Antibody substitutions against the bacterial protein YaaA

The target was the S4 domain-containing protein YaaA: MKLKIHTDYITLGQLLKKGDLIQSGGEAKGYLNSVEVLVNGEKDQRRGRKIRPGDVVETNGVRIEVE

The starting binder was an antibody Fv: VH: QVQLVQSGAEVKKPGASVKVSCKASGYTFTSHNIHWVRQAPGQGLEWIGKILPLFGTSHFNQKFEDRATLTVDRSTSTVYMELSSLRSEDTAVYYCAKTQVVNIDYWGQGTTVTVSS VL: DIQMTQSPSSLSASVGDRVTITCRTSGNINGYLAWYQQKPGKAPKLLIYNANNLEDAVPSRFSGSGSGTDYTLTISSLQPEDFATYYCQHVDSSTYTFGGGTKVEIK

The predicted pose of the binder on its target:
């Protein structure tokens, strides 16, 4: 599924909220500790990881193509 | 195969409460929001709220915040929606649904709740 | 809160017609809009997300367009199975607001 952003980047924590994977930014750390996240095929659990157009995030059986 | 199976129809009197269940299967239950949407007869869709089973946290449409409760039983992969202080205008089909990312992609079969004197 | 206004509320069309349904928003939603199809007695089905992305297995006769506050669902050649009610939705992780619906009926 494709997710559009309108800035140079958003953080991985912001992506989780925007993708309806968490209710609030405060849940991002708990999610990242409990659920595996791949950014461009590599594990990344950093809430502050910058996600840019062209990046692919895979988590919890979903594939997010950031545009 | 994703499935959301809801409990059966309910008939209630004004002032009562109703509790509708939604049993999920075919995906990782704890890490996706379950949404509740209702549809009154002949009317459009109205979003009630959502619950994240991973943390048991809920977020509601302001209209429902004081009457709706969402709970989860992780051991049975089941979400419950309770609506209290029922009125005749709460007569509707109630759907549970899950998101894929931000978009609702799978819906339960719906549960008819009838509120009549 | 973003208000969603669909038009028309209903329309009659024939098989093969080009059908256009509009959704107007009270504020800029930056293309965060979905379209759903609902047949009587059934749950809605997602057709389009992000204003113009076709959901998997949705026929290519469905297309979405628009930006800002004005969005359009187009069915290029109406088929018998397309007679249904169509809903737009503002898709924001914090709120989910539906339009009032457009019923597409057989002429």
């Amino acid at each position: 599924m494709k997710l559009k952003i309108h800035t140079d980047y958003i953080t991985l924590g912001q992506l989780l909220k925007k993708g309806d994977l968490i209710q609030s930014g405060g849940e991002a750390k708990g999610y990242l500790n409990s659920v595996e996240v791949l950014v461009n095929g590599e594990k990344d659990q950093r809430r502050g990881r910058k996600i840019r157009p062209g990046d692919v995030v895979e988590t919890n059986g979903v594939r997010i193509e950031v545009e | 195969q994703v499935q959301l199976v809801q409990s059966g129809a309910e008939v209630k009197k004004p002032g009562a409460s109703v509790k509708v269940s939604c049993k999920a299967s075919g995906y990782t239950f704890t890490s996706h929001n379950i949404h509740w949407v209702r549809q009154a007869p002949g009317q459009g869709l109205e979003w009630i709220g959502k619950i994240l089973p991973l943390f048991g946290t809920s977020h509601f449409n302001q209209k429902f915040e004081d009457r709706a409760t969402l709970t989860v039983d992780r051991s049975t992969s089941t979400v419950y929606m309770e609506l209290s202080s029922l009125r005749s205008e709460d007569t509707a089909v109630y759907y549970c649904a899950k998101t894929q990312v931000v978009n609702i992609d799978y819906w339960g079969q719906g549960t008819t709740v009838t509120v009549s004197s | 809160d973003i208000q969603m206004t669909q038009s028309p509320s209903s329309l009659s069309a024939s098989v093969g017609d080009r059908v256009t349904i509009t959704c107007r928003t009270s504020g800029n939603i930056n293309g965060y809009l979905a379209w759903y199809q609902q047949k009587p007695g059934k749950a809605p089905k997602l057709l389009i997300y992000n204003a113009n992305n076709l959901e998997d297995a949705v026929p290519s006769r469905f297309s979405g367009s628009g930006s800002g506050t004005d969005y359009t669902l187009t069915i290029s050649s109406l088929q018998p199975e397309d007679f249904a009610t169509y809903y737009c939705q503002h898709v924001d992780s914090s709120t989910y607001t539906f339009g009032g619906g457009t019923k597409v009926e057989i002429k």

The site took in the target's strand residues Met1 to Lys4, Val62 and Ile64, the helical Lys17 to Gly19, and the loop residues His6, Asp20 to Gln23 and Asn60. At the start, the heavy chain lay over Asp20, Gln23 and the nonpolar side chains around Met1, while the light chain faced Lys4, Lys17 and Lys18.

Binder residues carry the prefix H: (heavy) or L: (light) and are numbered sequentially along each chain; unprefixed residues belong to the target. Nothing was measured: the structures were computed, and every effect on binding reflects how a structure prediction model judged the interface. Each mutant was built on and compared with the current lead, the best design up to that point.

After the substitution of L:Ser93 to Asn in CDR-L3, the predicted affinity was higher. The serine had hydrogen-bonded to the backbone of Lys17 and rested against Lys18. The asparagine bonded to Lys17 itself, while neighbouring L:Ser94 traded its bond to Lys17 for one to the Gln23 backbone. The longer amide may have suited this polar edge better. This mutant became the current lead.

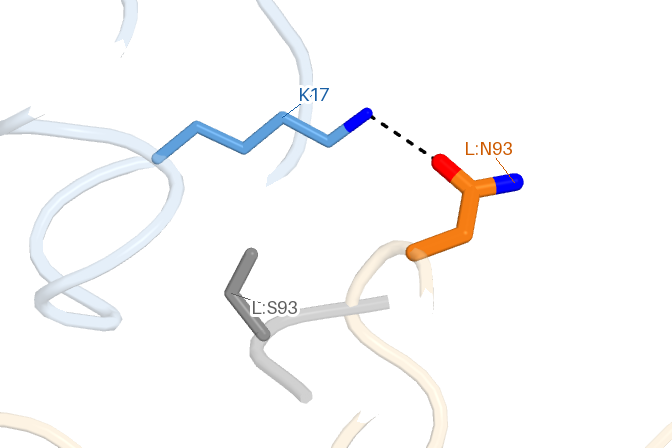
L:Ser93 to Asn beside Lys17, with the old binder laid onto the new pose, the old side chain gray, the new one orange and the target blue. Each close-up shows one of several predicted models, with close polar atoms joined by dashes; the text follows the consensus of the predictions, so the two can differ.

Think of L:Tyr32 to Asp, in CDR-L1, as a predicted upgrade to binding. The tyrosine had lain against Lys4, His6 and Lys18, hydrogen-bonding to Lys18 and the Lys4 backbone. Aspartate gave up Lys4 but formed a salt bridge with Lys18 and a hydrogen bond to His6. A negative charge presumably served this basic patch better than a broad ring did. The substitution was carried forward.

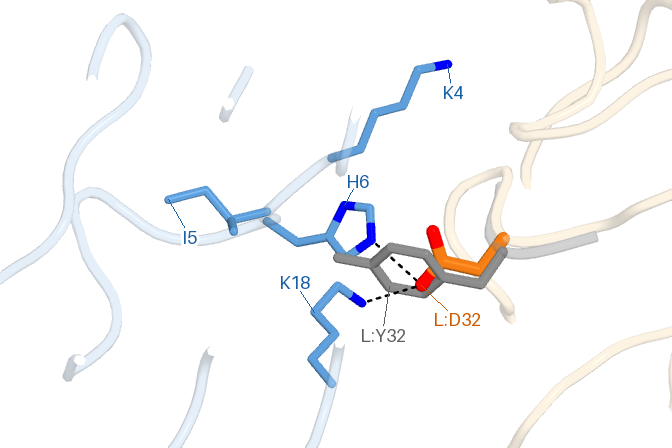
L:Tyr32 to Asp with Lys4, Ile5, His6 and Lys18.

The next mutant combined H:Ser31 to Thr, H:His35 to Arg and L:Asn30 to Leu, which by the model's account likely diminished binding greatly. Threonine added hydrogen bonding to Asn60, arginine turned a hydrogen bond with Asp20 into a salt bridge, and leucine kept the contact with His6. Elsewhere, L:Asn93 lost its bond to Lys17. These mostly attractive local changes did not explain so large a drop, and no single substitution could be blamed. All three were discarded.

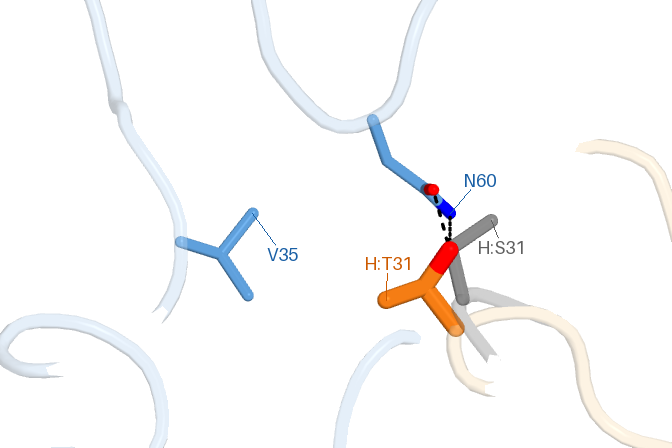
H:Ser31 to Thr with Val35 and Asn60.

H:Val101 to Tyr, in CDR-H3, probably impaired binding in the model. Valine had sat against Met1, Gly19, Val62 and Ile64. Tyrosine left Val62 and reached on to Leu3, Leu15 and Leu21, hydrogen-bonding to the Leu15 backbone, while L:Asp32 lost hold of His6. The ring may have been too bulky to enter this hydrophobic recess without disturbing the fit elsewhere. Valine stayed.

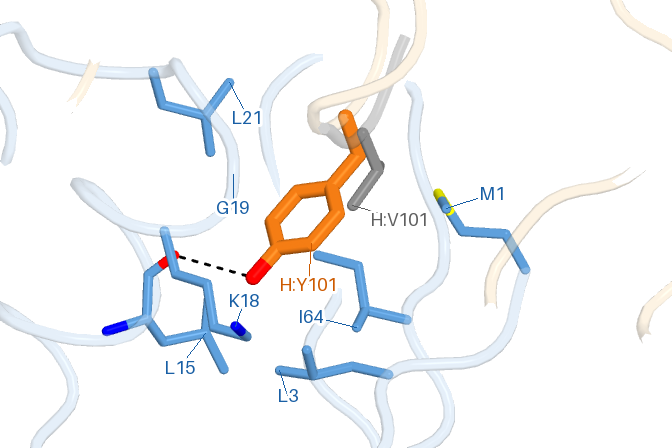
H:Val101 to Tyr among Met1, Leu3, Leu15, Gly19, Leu21 and Ile64.

Once the binder acquired H:Leu52 to Arg, H:Gly56 to Ala and L:Tyr96 to Arg, the complex was predicted to be more stable. Leucine had only leaned on Gln23. H:Arg52 lay along the loop from Asp20 to Gln23, forming a salt bridge with Asp20 and hydrogen bonds to Gln23 and the backbones of Asp20 and Ile22. L:Arg96 replaced the tyrosine's hydrogen bond to Asp20 with a salt bridge, and H:Ala56 remained without steady contact. Arginine's positive charge and hydrogen-bond donors plausibly suited an acidic loop with exposed carbonyls, though the credit could not be divided. All three entered the current lead.

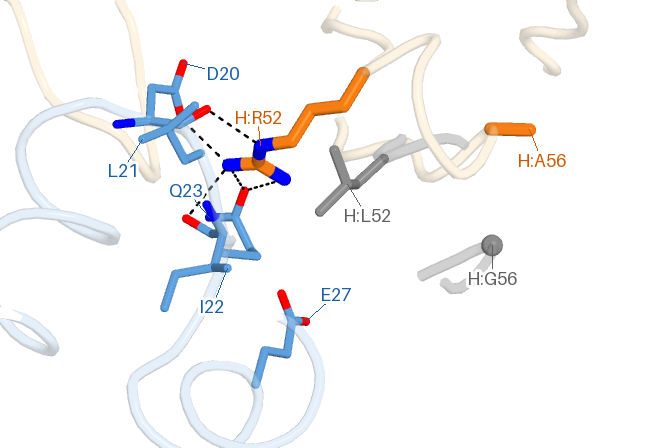
H:Leu52 to Arg and H:Gly56 to Ala with Asp20 to Gln23 and Glu27.

With H:Thr30 to Val, H:Lys50 to Ser and L:Asn53 to Ser together, the computed affinity was lower. Valine preserved the backbone bond to Asn60, and L:Asn53 had only grazed Lys2 and Glu67 before serine let them go. H:Ser50, however, lost the lysine's salt bridge to Asp20 and hydrogen bond to Gln23, and H:Arg52 shed its bonds to Ile22 and Gln23. Removing the lysine was the likeliest cause, although it was not tested alone. The set was dropped.

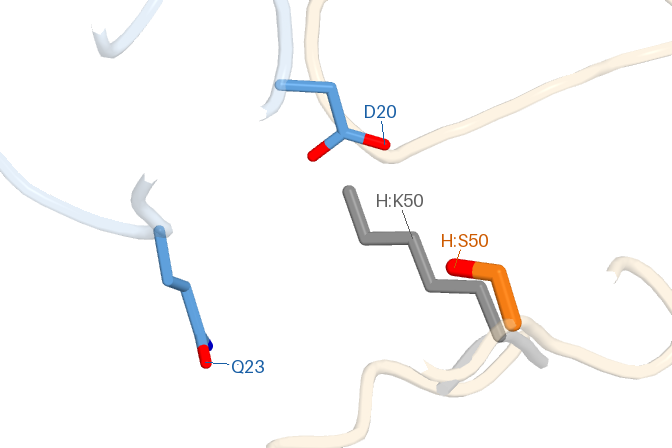
H:Lys50 to Ser with Asp20 and Gln23.

H:Leu54 to Val could be regarded as a neutral substitution for predicted binding. Leucine had brushed Tyr31, Val35 and Asn60; the shorter valine brushed only Asn60, and H:Phe55 settled against Tyr31. There was apparently little to lose by trimming so loosely engaged a side chain. The current lead was unchanged.

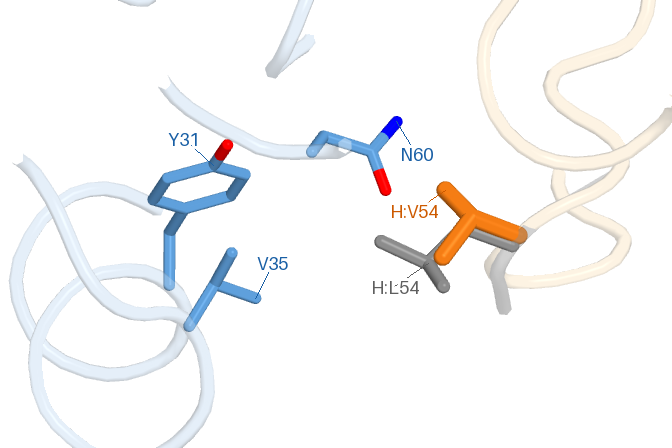
H:Leu54 to Val near Tyr31, Val35 and Asn60.

According to the model, H:Asn103 to Phe likely had little effect on binding. Both side chains lay against Met1, and the ring found no further partner. L:Arg96 lost its salt bridge to Asp20, so either that loss was tolerable or something offset it. Asparagine was retained.

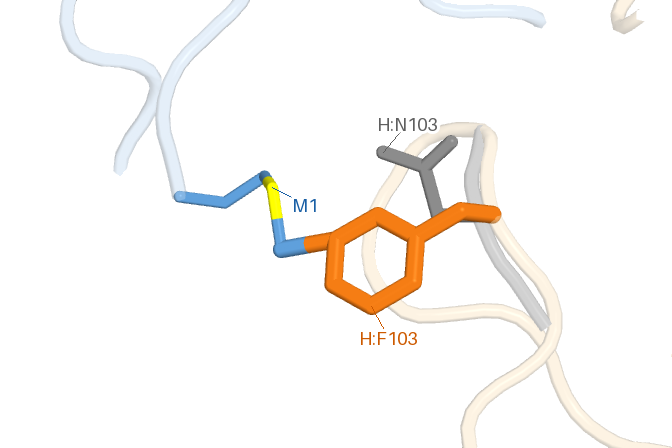
H:Asn103 to Phe beside Met1.

Together, H:His32 to Trp, H:His59 to Gln and L:Asn52 to Tyr probably impaired binding severely, as modelled. Tryptophan pressed on Val62, which histidine had only skimmed; glutamine still rested on Gln23; and tyrosine stayed at the fringe of Lys4. Meanwhile H:Lys50 and H:Arg52 both lost their hydrogen bonds to Gln23. Disturbance of that polar network may have mattered, but its source was unclear. None was adopted.

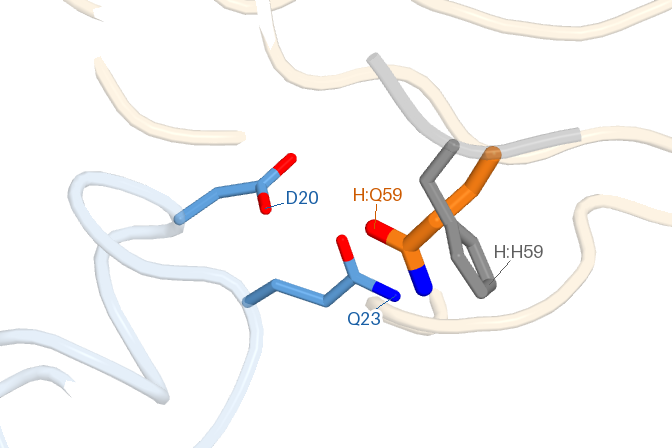
H:His59 to Gln with Asp20 and Gln23.

Given H:His59 to Leu alone, the complex was expected to be less stable. Histidine had packed against Gln23, whereas leucine hardly reached it. H:Lys50 again lost its bond to Gln23, and H:Arg52 no longer lay against Asp20. The histidine ring may have helped hold Gln23 where its other partners could reach it, which would also fit the glutamine mutant. Histidine was kept.

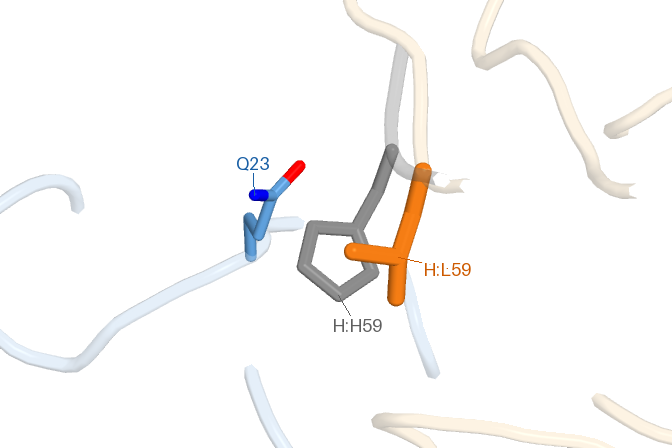
H:His59 to Leu beside Gln23.

After L:Asn30 to Tyr, the predicted affinity was about the same. Asparagine had touched His6 and bonded to it through its own backbone. Tyrosine kept the packing without the bond, perhaps an even trade, and was not taken up.

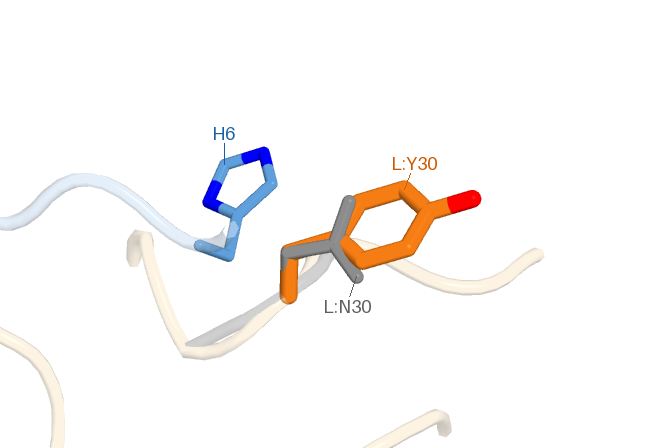
L:Asn30 to Tyr beside His6.

L:Asn52 to Ile was best thought of as neutral for computed binding. Asparagine had made only glancing contact with Lys4, isoleucine made no steady contact, and L:Asn50 stopped packing on Lys4. This rim position seemed to contribute little, and the current lead stood.

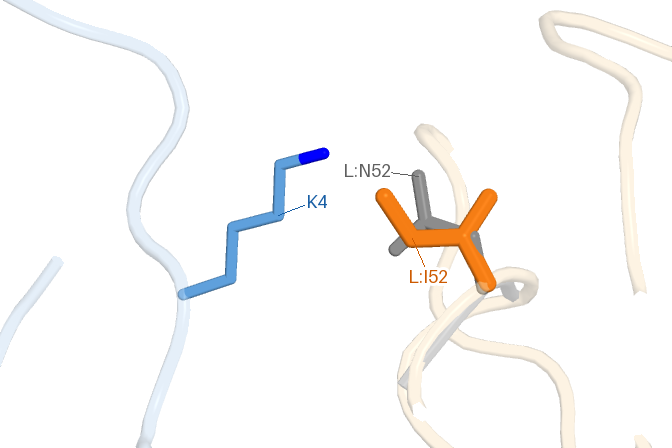
L:Asn52 to Ile near Lys4.

For H:Leu54 to His, H:Phe55 to Ile and H:Val101 to Gln, the model indicated that binding was likely much diminished. Histidine gained contact with Leu21 and Asn60 and bonded to the Leu21 backbone, but isoleucine lost the phenylalanine's packing on Val35. Glutamine exchanged valine's fit against Met1, Gly19 and Ile64 for a bond to the Met1 backbone. A polar amide probably suited that hydrophobic recess poorly, though the other substitutions could have shared the blame. The mutant was set aside.

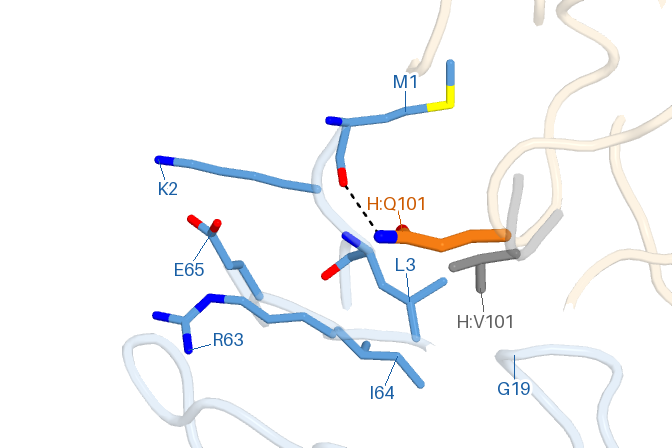
H:Val101 to Gln with Met1 to Leu3, Gly19 and Arg63 to Glu65.

H:Gln100 to Arg probably impaired the modelled binding. Like glutamine, arginine lay against Met1, and it found no acidic partner. H:Asn33 lost its bond to the Asp20 side chain, and H:Lys50 and H:Arg52 stopped packing on Asp20, despite new contacts with Leu21 and Gln23. The longer, charged side chain may have shifted the heavy chain's grip. Glutamine remained.

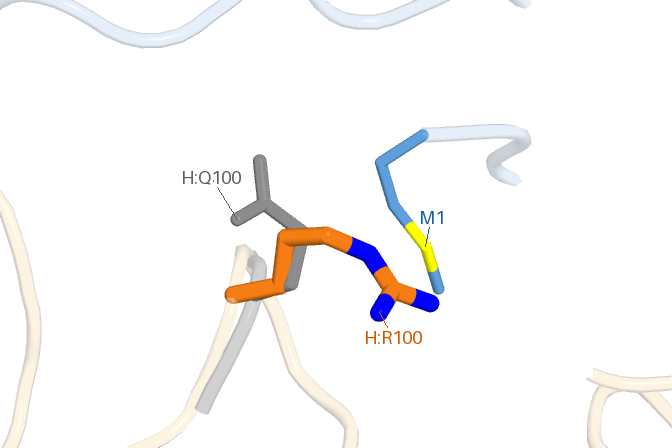
H:Gln100 to Arg beside Met1.

When the binder took on H:Phe55 to Met, H:His59 to Lys and L:Asn93 to Trp, the predicted complex was far less stable. Methionine and lysine lost their predecessors' contacts with Val35 and Gln23, respectively. In the current lead, L:Asn93 had come to hydrogen-bond with the backbones of Lys17 and Ile22 and, through its own backbone, with Gln23; tryptophan merely rested on Lys17, Lys18 and Gln23. The H:Lys50 bond to Gln23 and the L:Arg96 salt bridge also vanished. These losses probably added up, and nothing was carried forward.

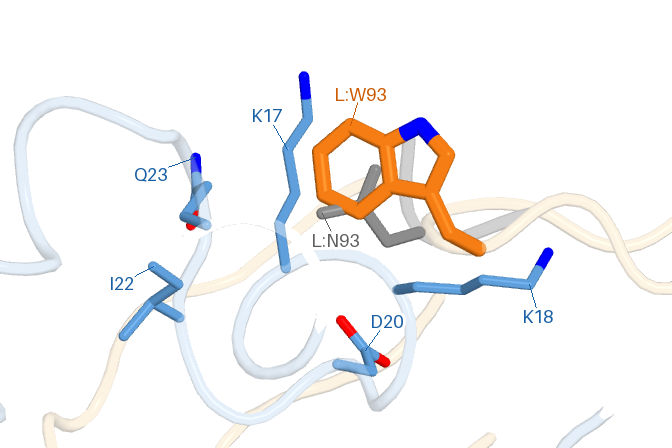
L:Asn93 to Trp with Lys17, Lys18, Asp20, Ile22 and Gln23.

The best design overall carried L:Ser93 to Asn, L:Tyr32 to Asp, H:Leu52 to Arg, H:Gly56 to Ala and L:Tyr96 to Arg. Its interface was modelled with confidence, and it was predicted to bind far better than the starting antibody.

Its sequence was: VH: QVQLVQSGAEVKKPGASVKVSCKASGYTFTSHNIHWVRQAPGQGLEWIGKIRPLFATSHFNQKFEDRATLTVDRSTSTVYMELSSLRSEDTAVYYCAKTQVVNIDYWGQGTTVTVSS VL: DIQMTQSPSSLSASVGDRVTITCRTSGNINGDLAWYQQKPGKAPKLLIYNANNLEDAVPSRFSGSGSGTDYTLTISSLQPEDFATYYCQHVDNSTRTFGGGTKVEIK

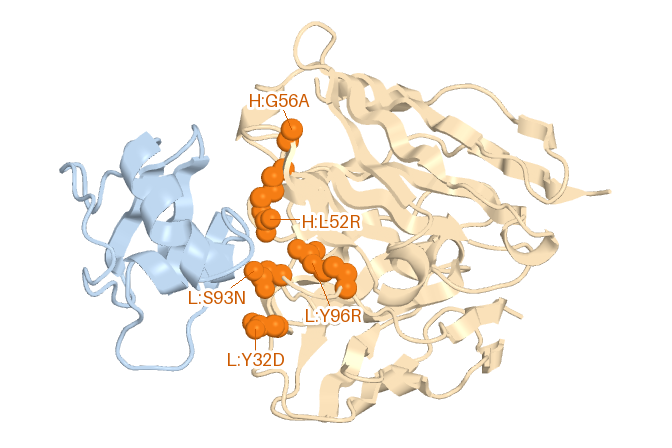
The final complex, with the target pale blue, the binder pale orange and the side chains that differ from the start as orange spheres.

Taken together, the predictions favored charges matched to specific partners: long basic side chains at H:50, H:52 and L:96 around Asp20, and an acid at L:32 facing Lys18. They favored a small amide at L:93 near Lys17, histidine at H:59 against Gln23, and a compact hydrophobic residue at H:101 against Met1, Gly19 and Ile64. Phenylalanine at H:55 also seemed worth keeping, although it was only ever replaced alongside other changes. H:54, H:103, L:30 and L:52 each tolerated a single substitution without predicted gain. The predictions argued against a bulky or, less certainly, polar residue at H:101, against arginine at H:100 where it had no partner, and against loosening the hydrogen bonds around Asp20 and Gln23.